Mutating a nanobody against a Pseudomonadota DNA methylase

The target is a protein from Pseudomonadota annotated as a DNA methylase, and the sequence used here may be a single domain of it.

Target sequence: MLNEIVAHNDLKIRVHEGFFTAFEGNELLSKFIEALPWESMKIKMFGREVVIPRLQCWVGDDGCDYSYSGNKLNRQPWTSELLMIKEKIRCQANLEFNSVLVNYYRDGQDSMGWHADDEQELGKNPTIAALSFGGERDLVFKNILSKETLAIPQLHGALIIIDGQTQKYWQHSIKKTKKFISPRINLTFRNIMFLN

Starting nanobody (VHH): EVQLVESGGGVVQPGGSLRLSCAASGFDFSPSQMYWYRQAAGIERELIASISRTGDTLYVDSVKGRFTISRDNSENTMYLQMNSLRAEDTGLYYCASERPGYFDDDDDDFDYWGQGTLVTVSS

Folding the sequences together gives this model.
């Protein structure tokens, strides 16, 4: 059930709180932490190898490639849990996706800097679905022109749909914090377009 | 060391044109969101245009249709073509870049800035 629509200066966000119950979310969180083949991604910046501040697991249909700063993640096959979630999103939100990037934020020091989901393989103005389990973190949006910020809490078991021209006009981040934050997993569903 | 160096400023009559360049070094230019700001005397810097890593452009209303931002990733250079210049376009023009979005450090709300190039539009 859609709980809230945020439409503001070309930001278009739909929030579905309770997309999974707290109990369902706890079961999924535990299973994902234990079972997913997490990768600790390293990138080269200015001749140095640095570790990005989170763990990742890339899952997708055959032919779905993902690159991050020139580094390719190993594509994993769909698991039964991820397929169930994909089908729930299709049935309840009428959205189909062919891939999911799973991000594991172990504590408040894990983070994601300002970016937009604007990779070429996503096409123009992609729709993104983000489903969160575990510790609450804000998804902070910043307008590229005005620098206005808005924070959307990513609650346990909540689905957030980022739509419209959001990726053109806004960047988003997850800020690190010194507060105690329990482990969090975020599933970011995307539709990968094959390159021509 | 990160450097952003603007050039191409000068004196021009109203209605004239200038092309500014921003040469970048010391960071990953190709994946960076790049910006042009301007500052008139006694006023805060204002953002006027932005260009994404893939070439998508955004403009504030006051320059839309007159200014064109572009980039050449092979030369690590961003440009601002300014046409139909007006007196209110007079100011110091800066290029800027944000850090790549891999990290978010507590100590750094971190933009890279050039030193600026002066544009004077006068009759």

Residues are numbered sequentially along each chain, not by an antibody scheme. The site on the target includes a largely hydrophobic patch around I43, M45, V50 and Y68, a strand carrying G113, W114 and H115, and an acidic loop with D118 and E119. It also takes in I144, L145 and several lysines. The starting nanobody meets the patch and strand with CDR3, and the acidic loop with CDR2. All the structures and binding effects described here are computed by a structure prediction model, with nothing measured at the bench. Each variant is built on the best design so far, the incumbent, and compared with it.

Variant 1 is S52F+E98Y. The nanobody's S52, in CDR2, only grazes target D118, while E98, in CDR3, forms salt bridges with target K142 and K147. Predicted affinity is far lower, and the starting design remains the incumbent. The model cannot place this variant reliably, so there are no new contacts to read. Removing a carboxylate from beside the lysines could be costly, as could forcing a ring into a serine's space, but the effects cannot be separated.

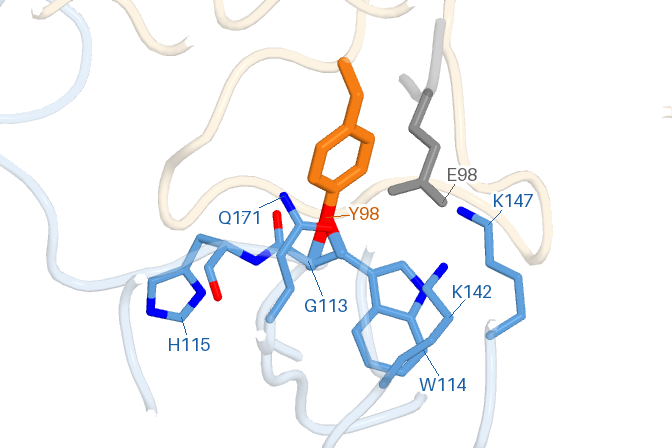
E98Y with target K142, K147 and Q171, showing the old side chain in gray, the new one in orange and target residues in blue. Dashes in these pictures mark polar contacts in a single prediction; a bond that most other predictions lack is treated as absent in the text.

Variant 2 is T54I, at a CDR2 threonine that makes only marginal contact with target D118. It ranks far better and becomes the incumbent. The isoleucine rests against D118, and the neighbouring nanobody residue R53 now lies against target D118 and E119 and hydrogen bonds to the backbone of A116. Nanobody F27 loses target F46, and Y35 loses its hydrogen bond to target K147. Isoleucine keeps threonine's branched shape while adding nonpolar surface, which probably helps seat CDR2 and its arginine against the acidic loop.

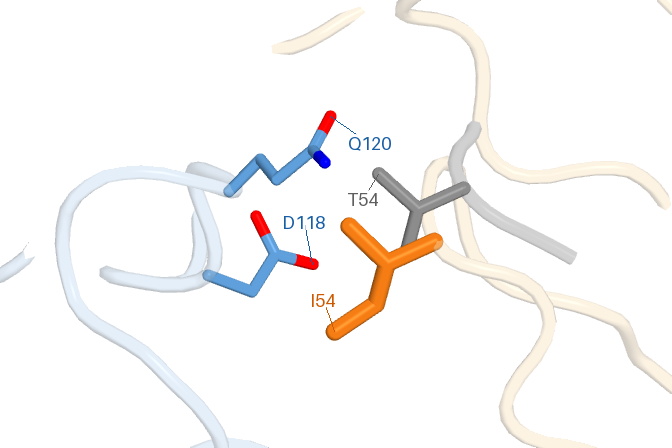
T54I beside target D118 and Q120.

Variant 3 is Y102L. This CDR3 tyrosine lies against target I43, Y68 and S69, hydrogen bonds to S69, and bonds through its backbone to R54. The variant is predicted to bind worse and is set aside. Leucine finds target I43 and M45 but makes neither hydrogen bond, and nanobody E98 loses its links to target K142 and Q171. Hydrophobic contact alone seems a poor substitute for a ring with a hydroxyl.

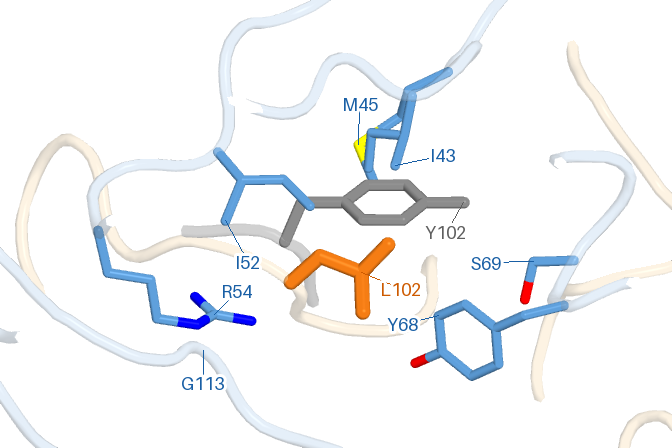
Y102L among target I43, M45, R54, Y68 and S69.

Variant 4 is G101P, at a CDR3 glycine whose backbone hydrogen bonds to that of target W114. Predicted binding is reduced, so the glycine stays. Proline touches target H115, but the bond to W114 is gone, as is the salt bridge from nanobody E98 to target K142. With its restricted backbone and no amide hydrogen, proline is probably ill suited to pairing with this strand.

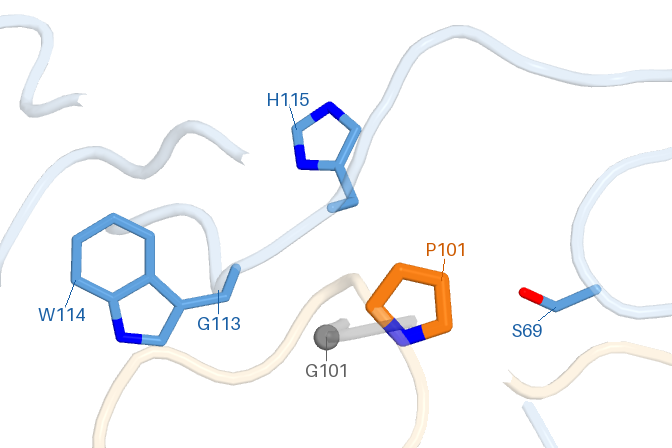
G101P next to target G113, W114 and H115.

Variant 5 is P100N+D104Y, both in CDR3. P100 only brushes target W114 and H115, whereas D104 forms a salt bridge with K175 and hydrogen bonds with S111 and the backbone of K176. Predicted affinity is higher, and both mutations join T54I in the incumbent. The pose shifts: N100 contacts and hydrogen bonds to target Y68, and Y104 lies against M45 and V50. Nanobody D28, Y35 and R53 gain contacts with target M45, K147 and Y68 respectively, while nanobody D56 loses target K124 and K168, and R53 its bond to A116. Fuller coverage of the hydrophobic patch plausibly outweighs the lost polar contacts, though neither mutation can be credited alone.

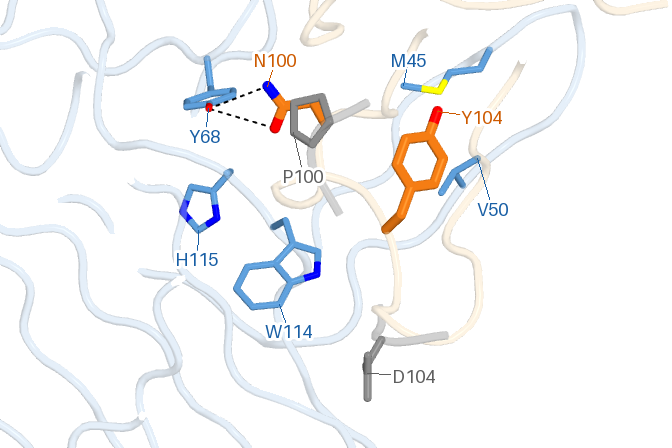
P100N+D104Y, with the old binder laid onto the new pose, near target M45, V50, Y68, W114 and H115.

Variant 6 is Y102L+F103V. In the shifted pose, Y102 sits among target I52, Y66, Y68 and H115 and hydrogen bonds to Q56 and Y66, while F103 contacts I43, M45, I52, Y68, S69 and N71. The variant ranks worse and is dropped. L102 keeps Y68, H115 and a backbone bond to R54 but loses the bonds to Q56 and Y66. V103 reaches V50 while giving up I52, S69 and N71. The smaller side chains probably fill this surface less well, in line with variant 3.

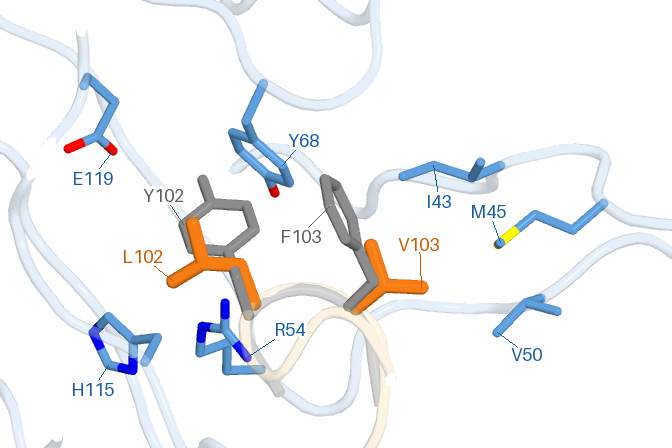
Y102L+F103V with target I43, M45, V50, R54, Y68 and H115.

Variant 7 is G101D. In the present incumbent, the glycine pairs backbone to backbone with target G113 and W114. Predicted binding is greatly reduced, and the mutation is not kept. Aspartate retains the bond to W114 but not to G113, and the contacts that nanobody D28, Y35 and R53 gained in variant 5 disappear. A likely reason is that a side chain disturbs the close approach to the strand, perhaps with an added cost for partly burying a charge.

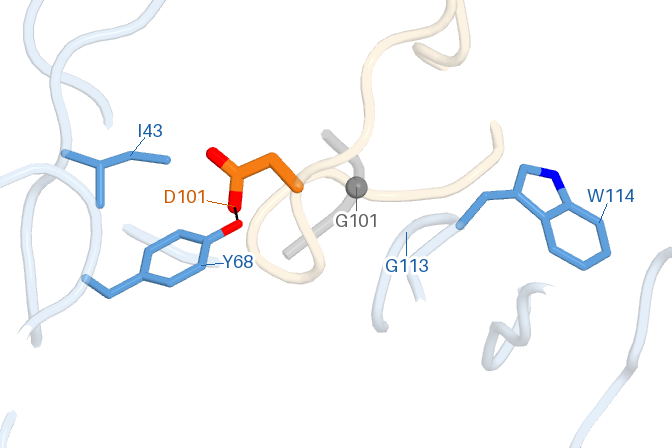
G101D with target I43, Y68, G113 and W114.

Variant 8 is S52V+F103I. S52 is at the edge of contact with target D118, and F103 spreads across the patch around I43, M45 and Y68. This is a far poorer predicted binder, so the incumbent stands. No dependable pose emerges, leaving no contacts to explain the drop. Variant 1 also enlarged S52 and ended the same way, which suggests that room is tight there, but each carried a second mutation.

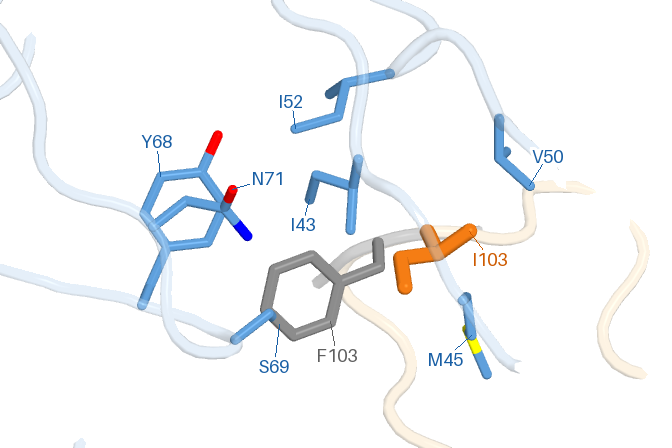
F103I with target I43, M45, I52, Y68, S69 and N71.

Variant 9 is D109Y, at a CDR3 aspartate with no consistent contact with the target. Predicted binding is essentially unchanged, and D109 is retained. The tyrosine leans on target W114, while nanobody E98 loses its hydrogen bond to target Q171. The changes may cancel, or a contact at this outlying position may be worth little.

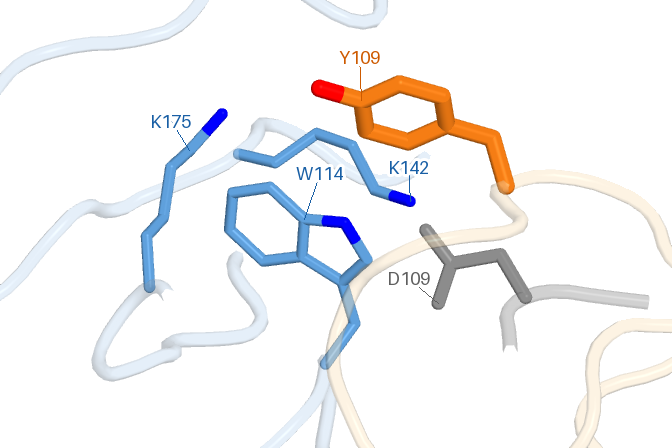
D109Y, with the old binder laid onto the new pose, near target W114, K142 and K175.

Variant 10 is R99G, which removes a CDR3 side chain that only skims target W114. It ranks about the same and is not adopted. Glycine stays just as marginal to W114. Elsewhere contacts are traded: nanobody D56 regains its salt bridge with target K124, for instance, while E98 loses its own with K142. The arginine apparently contributes little to the interface.

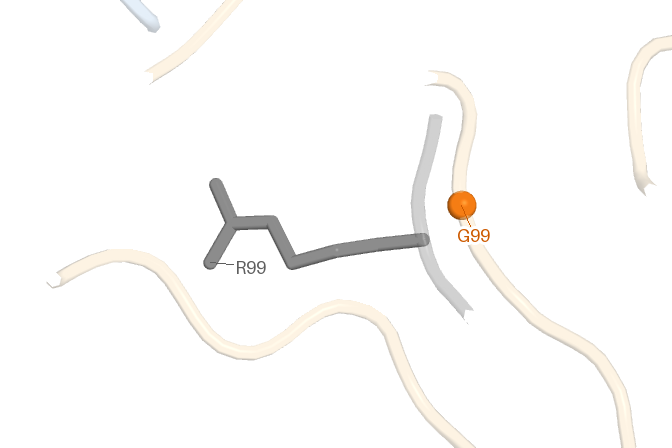
R99G, with no target residue near enough to be drawn.

Variant 11 is G101P again, now on the incumbent whose glycine bonds to target G113 as well as W114. Predicted affinity is lower, and the incumbent holds. Proline keeps only the bond to G113, and the pose shifts, with nanobody N100 losing its hydrogen bond to target Y68 and touching M45. Proline loses the W114 bond in both backgrounds, which points to a backbone that cannot match the strand as glycine does.

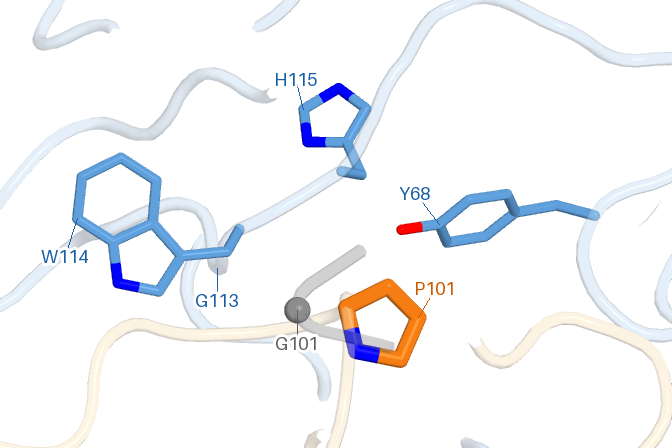
G101P with target Y68, G113, W114 and H115.

Variant 12 is G101P+Y102L, changing both the glycine that pairs with the strand and the tyrosine that bonds to target Q56 and Y66. It is predicted to bind far worse and is discarded. P101 bonds to target G113 and touches H115, while L102 lies against M41, I43 and Y68 with none of the tyrosine's hydrogen bonds. The drop exceeds that of G101P alone, so losing the tyrosine appears to carry its own cost.

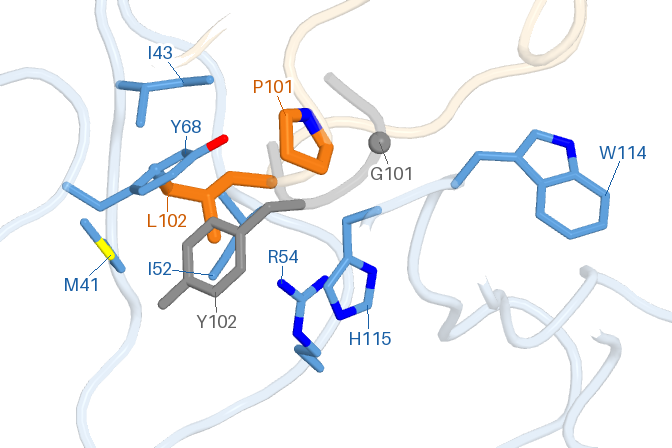
G101P+Y102L among target M41, I43, R54, Y68, W114 and H115.

Variant 13 is Y59L+G101Q. Y59, in CDR2, has only glancing contact with target L145, and G101 bonds to the backbone of G113 and W114. The variant ranks worse, and neither mutation is carried forward. L59 remains peripheral. In a shifted pose, Q101 keeps the bond to G113 and adds one to target S69, but loses W114. The pattern resembles the other replacements of this glycine and makes G101Q the likelier cause, though Y59L may contribute.

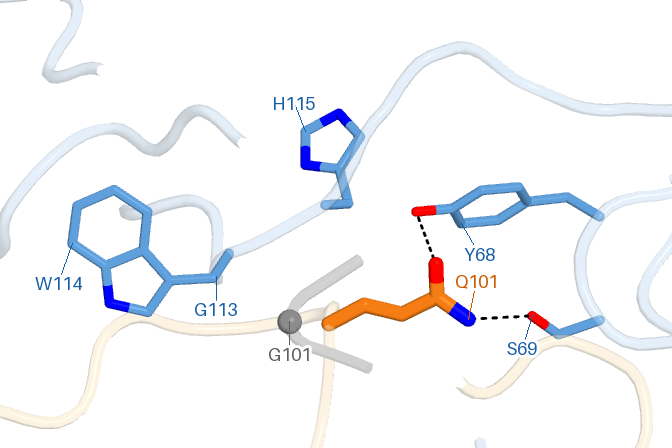
G101Q with target Y68, S69, G113, W114 and H115.

Variant 14 is F103V on its own, replacing the ring that spans target I43, M45, I52, Y68, S69 and N71. It is a poorer predicted binder, so the phenylalanine stays. Valine reaches only I43, M45 and V50. It is hydrophobic enough for the patch but probably too short to bridge across to Y68 and its neighbours as the ring does.

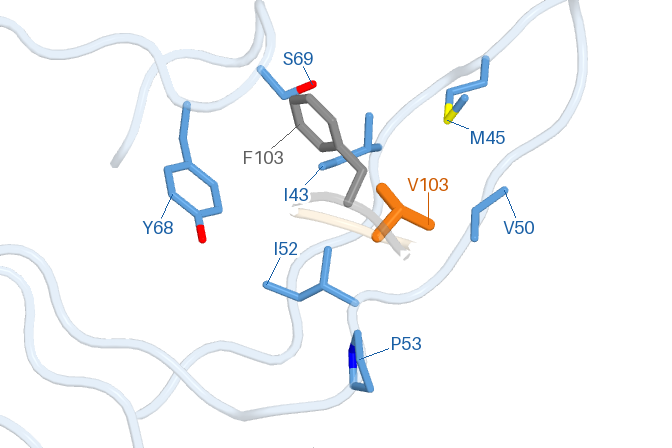
F103V with target I43, M45, V50, I52, Y68 and S69.

Variant 15 is Q33R, at a CDR1 glutamine in light contact with target I144 and Q171. Predicted affinity is about level, and the incumbent is unchanged. The arginine forms a salt bridge with target D118 and lies against I144, but nanobody D28, Y35 and R53 lose their contacts with target M45, K147 and Y68. The new ion pair may only offset those losses and the cost of shedding water.

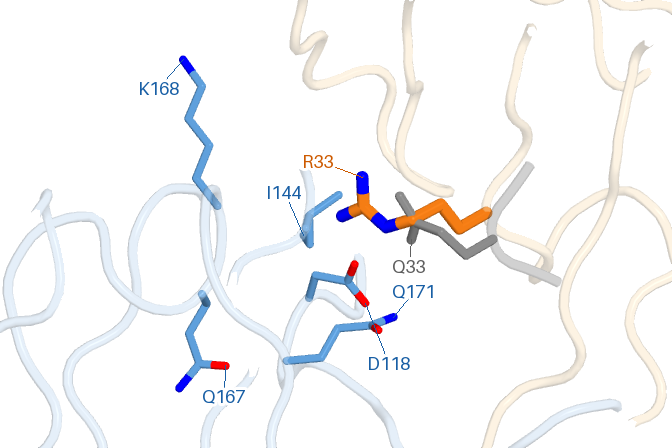
Q33R with target D118, I144 and Q171.

The best design overall is variant 5, which carries T54I+P100N+D104Y. It ranks far better than the starting nanobody, and its interface is modelled with confidence.

Final sequence: EVQLVESGGGVVQPGGSLRLSCAASGFDFSPSQMYWYRQAAGIERELIASISRIGDTLYVDSVKGRFTISRDNSENTMYLQMNSLRAEDTGLYYCASERNGYFYDDDDDFDYWGQGTLVTVSS

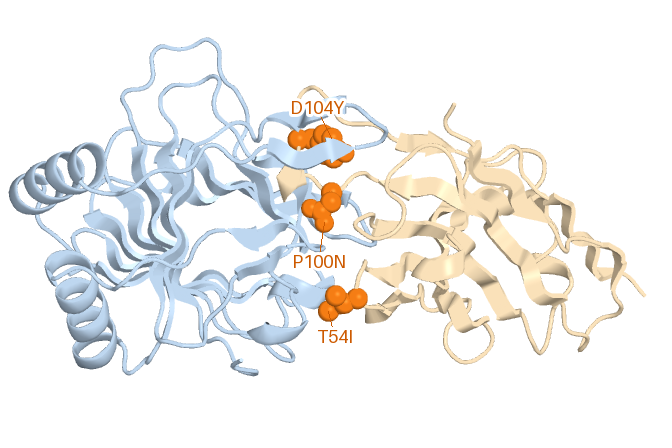
The whole final complex, with the target in pale blue, the nanobody in pale orange and the side chains that differ from the start as orange spheres.

The predictions favor a binder whose CDR3 pairs with the target strand and covers the hydrophobic patch with aromatic rings. That means glycine at 101 against target G113 and W114, tyrosine at 102 to bond with Q56 and Y66, and phenylalanine at 103 to span I43, M45, I52 and Y68. Asparagine at 100 and tyrosine at 104 are favored as a pair, extending contact over target Y68, M45 and V50.

In CDR2, the model prefers isoleucine to threonine at 54, beside the R53 that pairs with target D118 and E119. The final model also has nanobody L47 and L58 against target L145, and the acidic E98 and D105 to D107 meeting target K142, K175 and K176, although no variant tests these or R53 alone.

Predicted binding suffers with every replacement tried at 101 and with aliphatic residues at 102 or 103. Enlarging S52 also looks risky, on weaker evidence. The mutations tried at 33, 99 and 109 make little predicted difference, even when they add a salt bridge or an aromatic contact.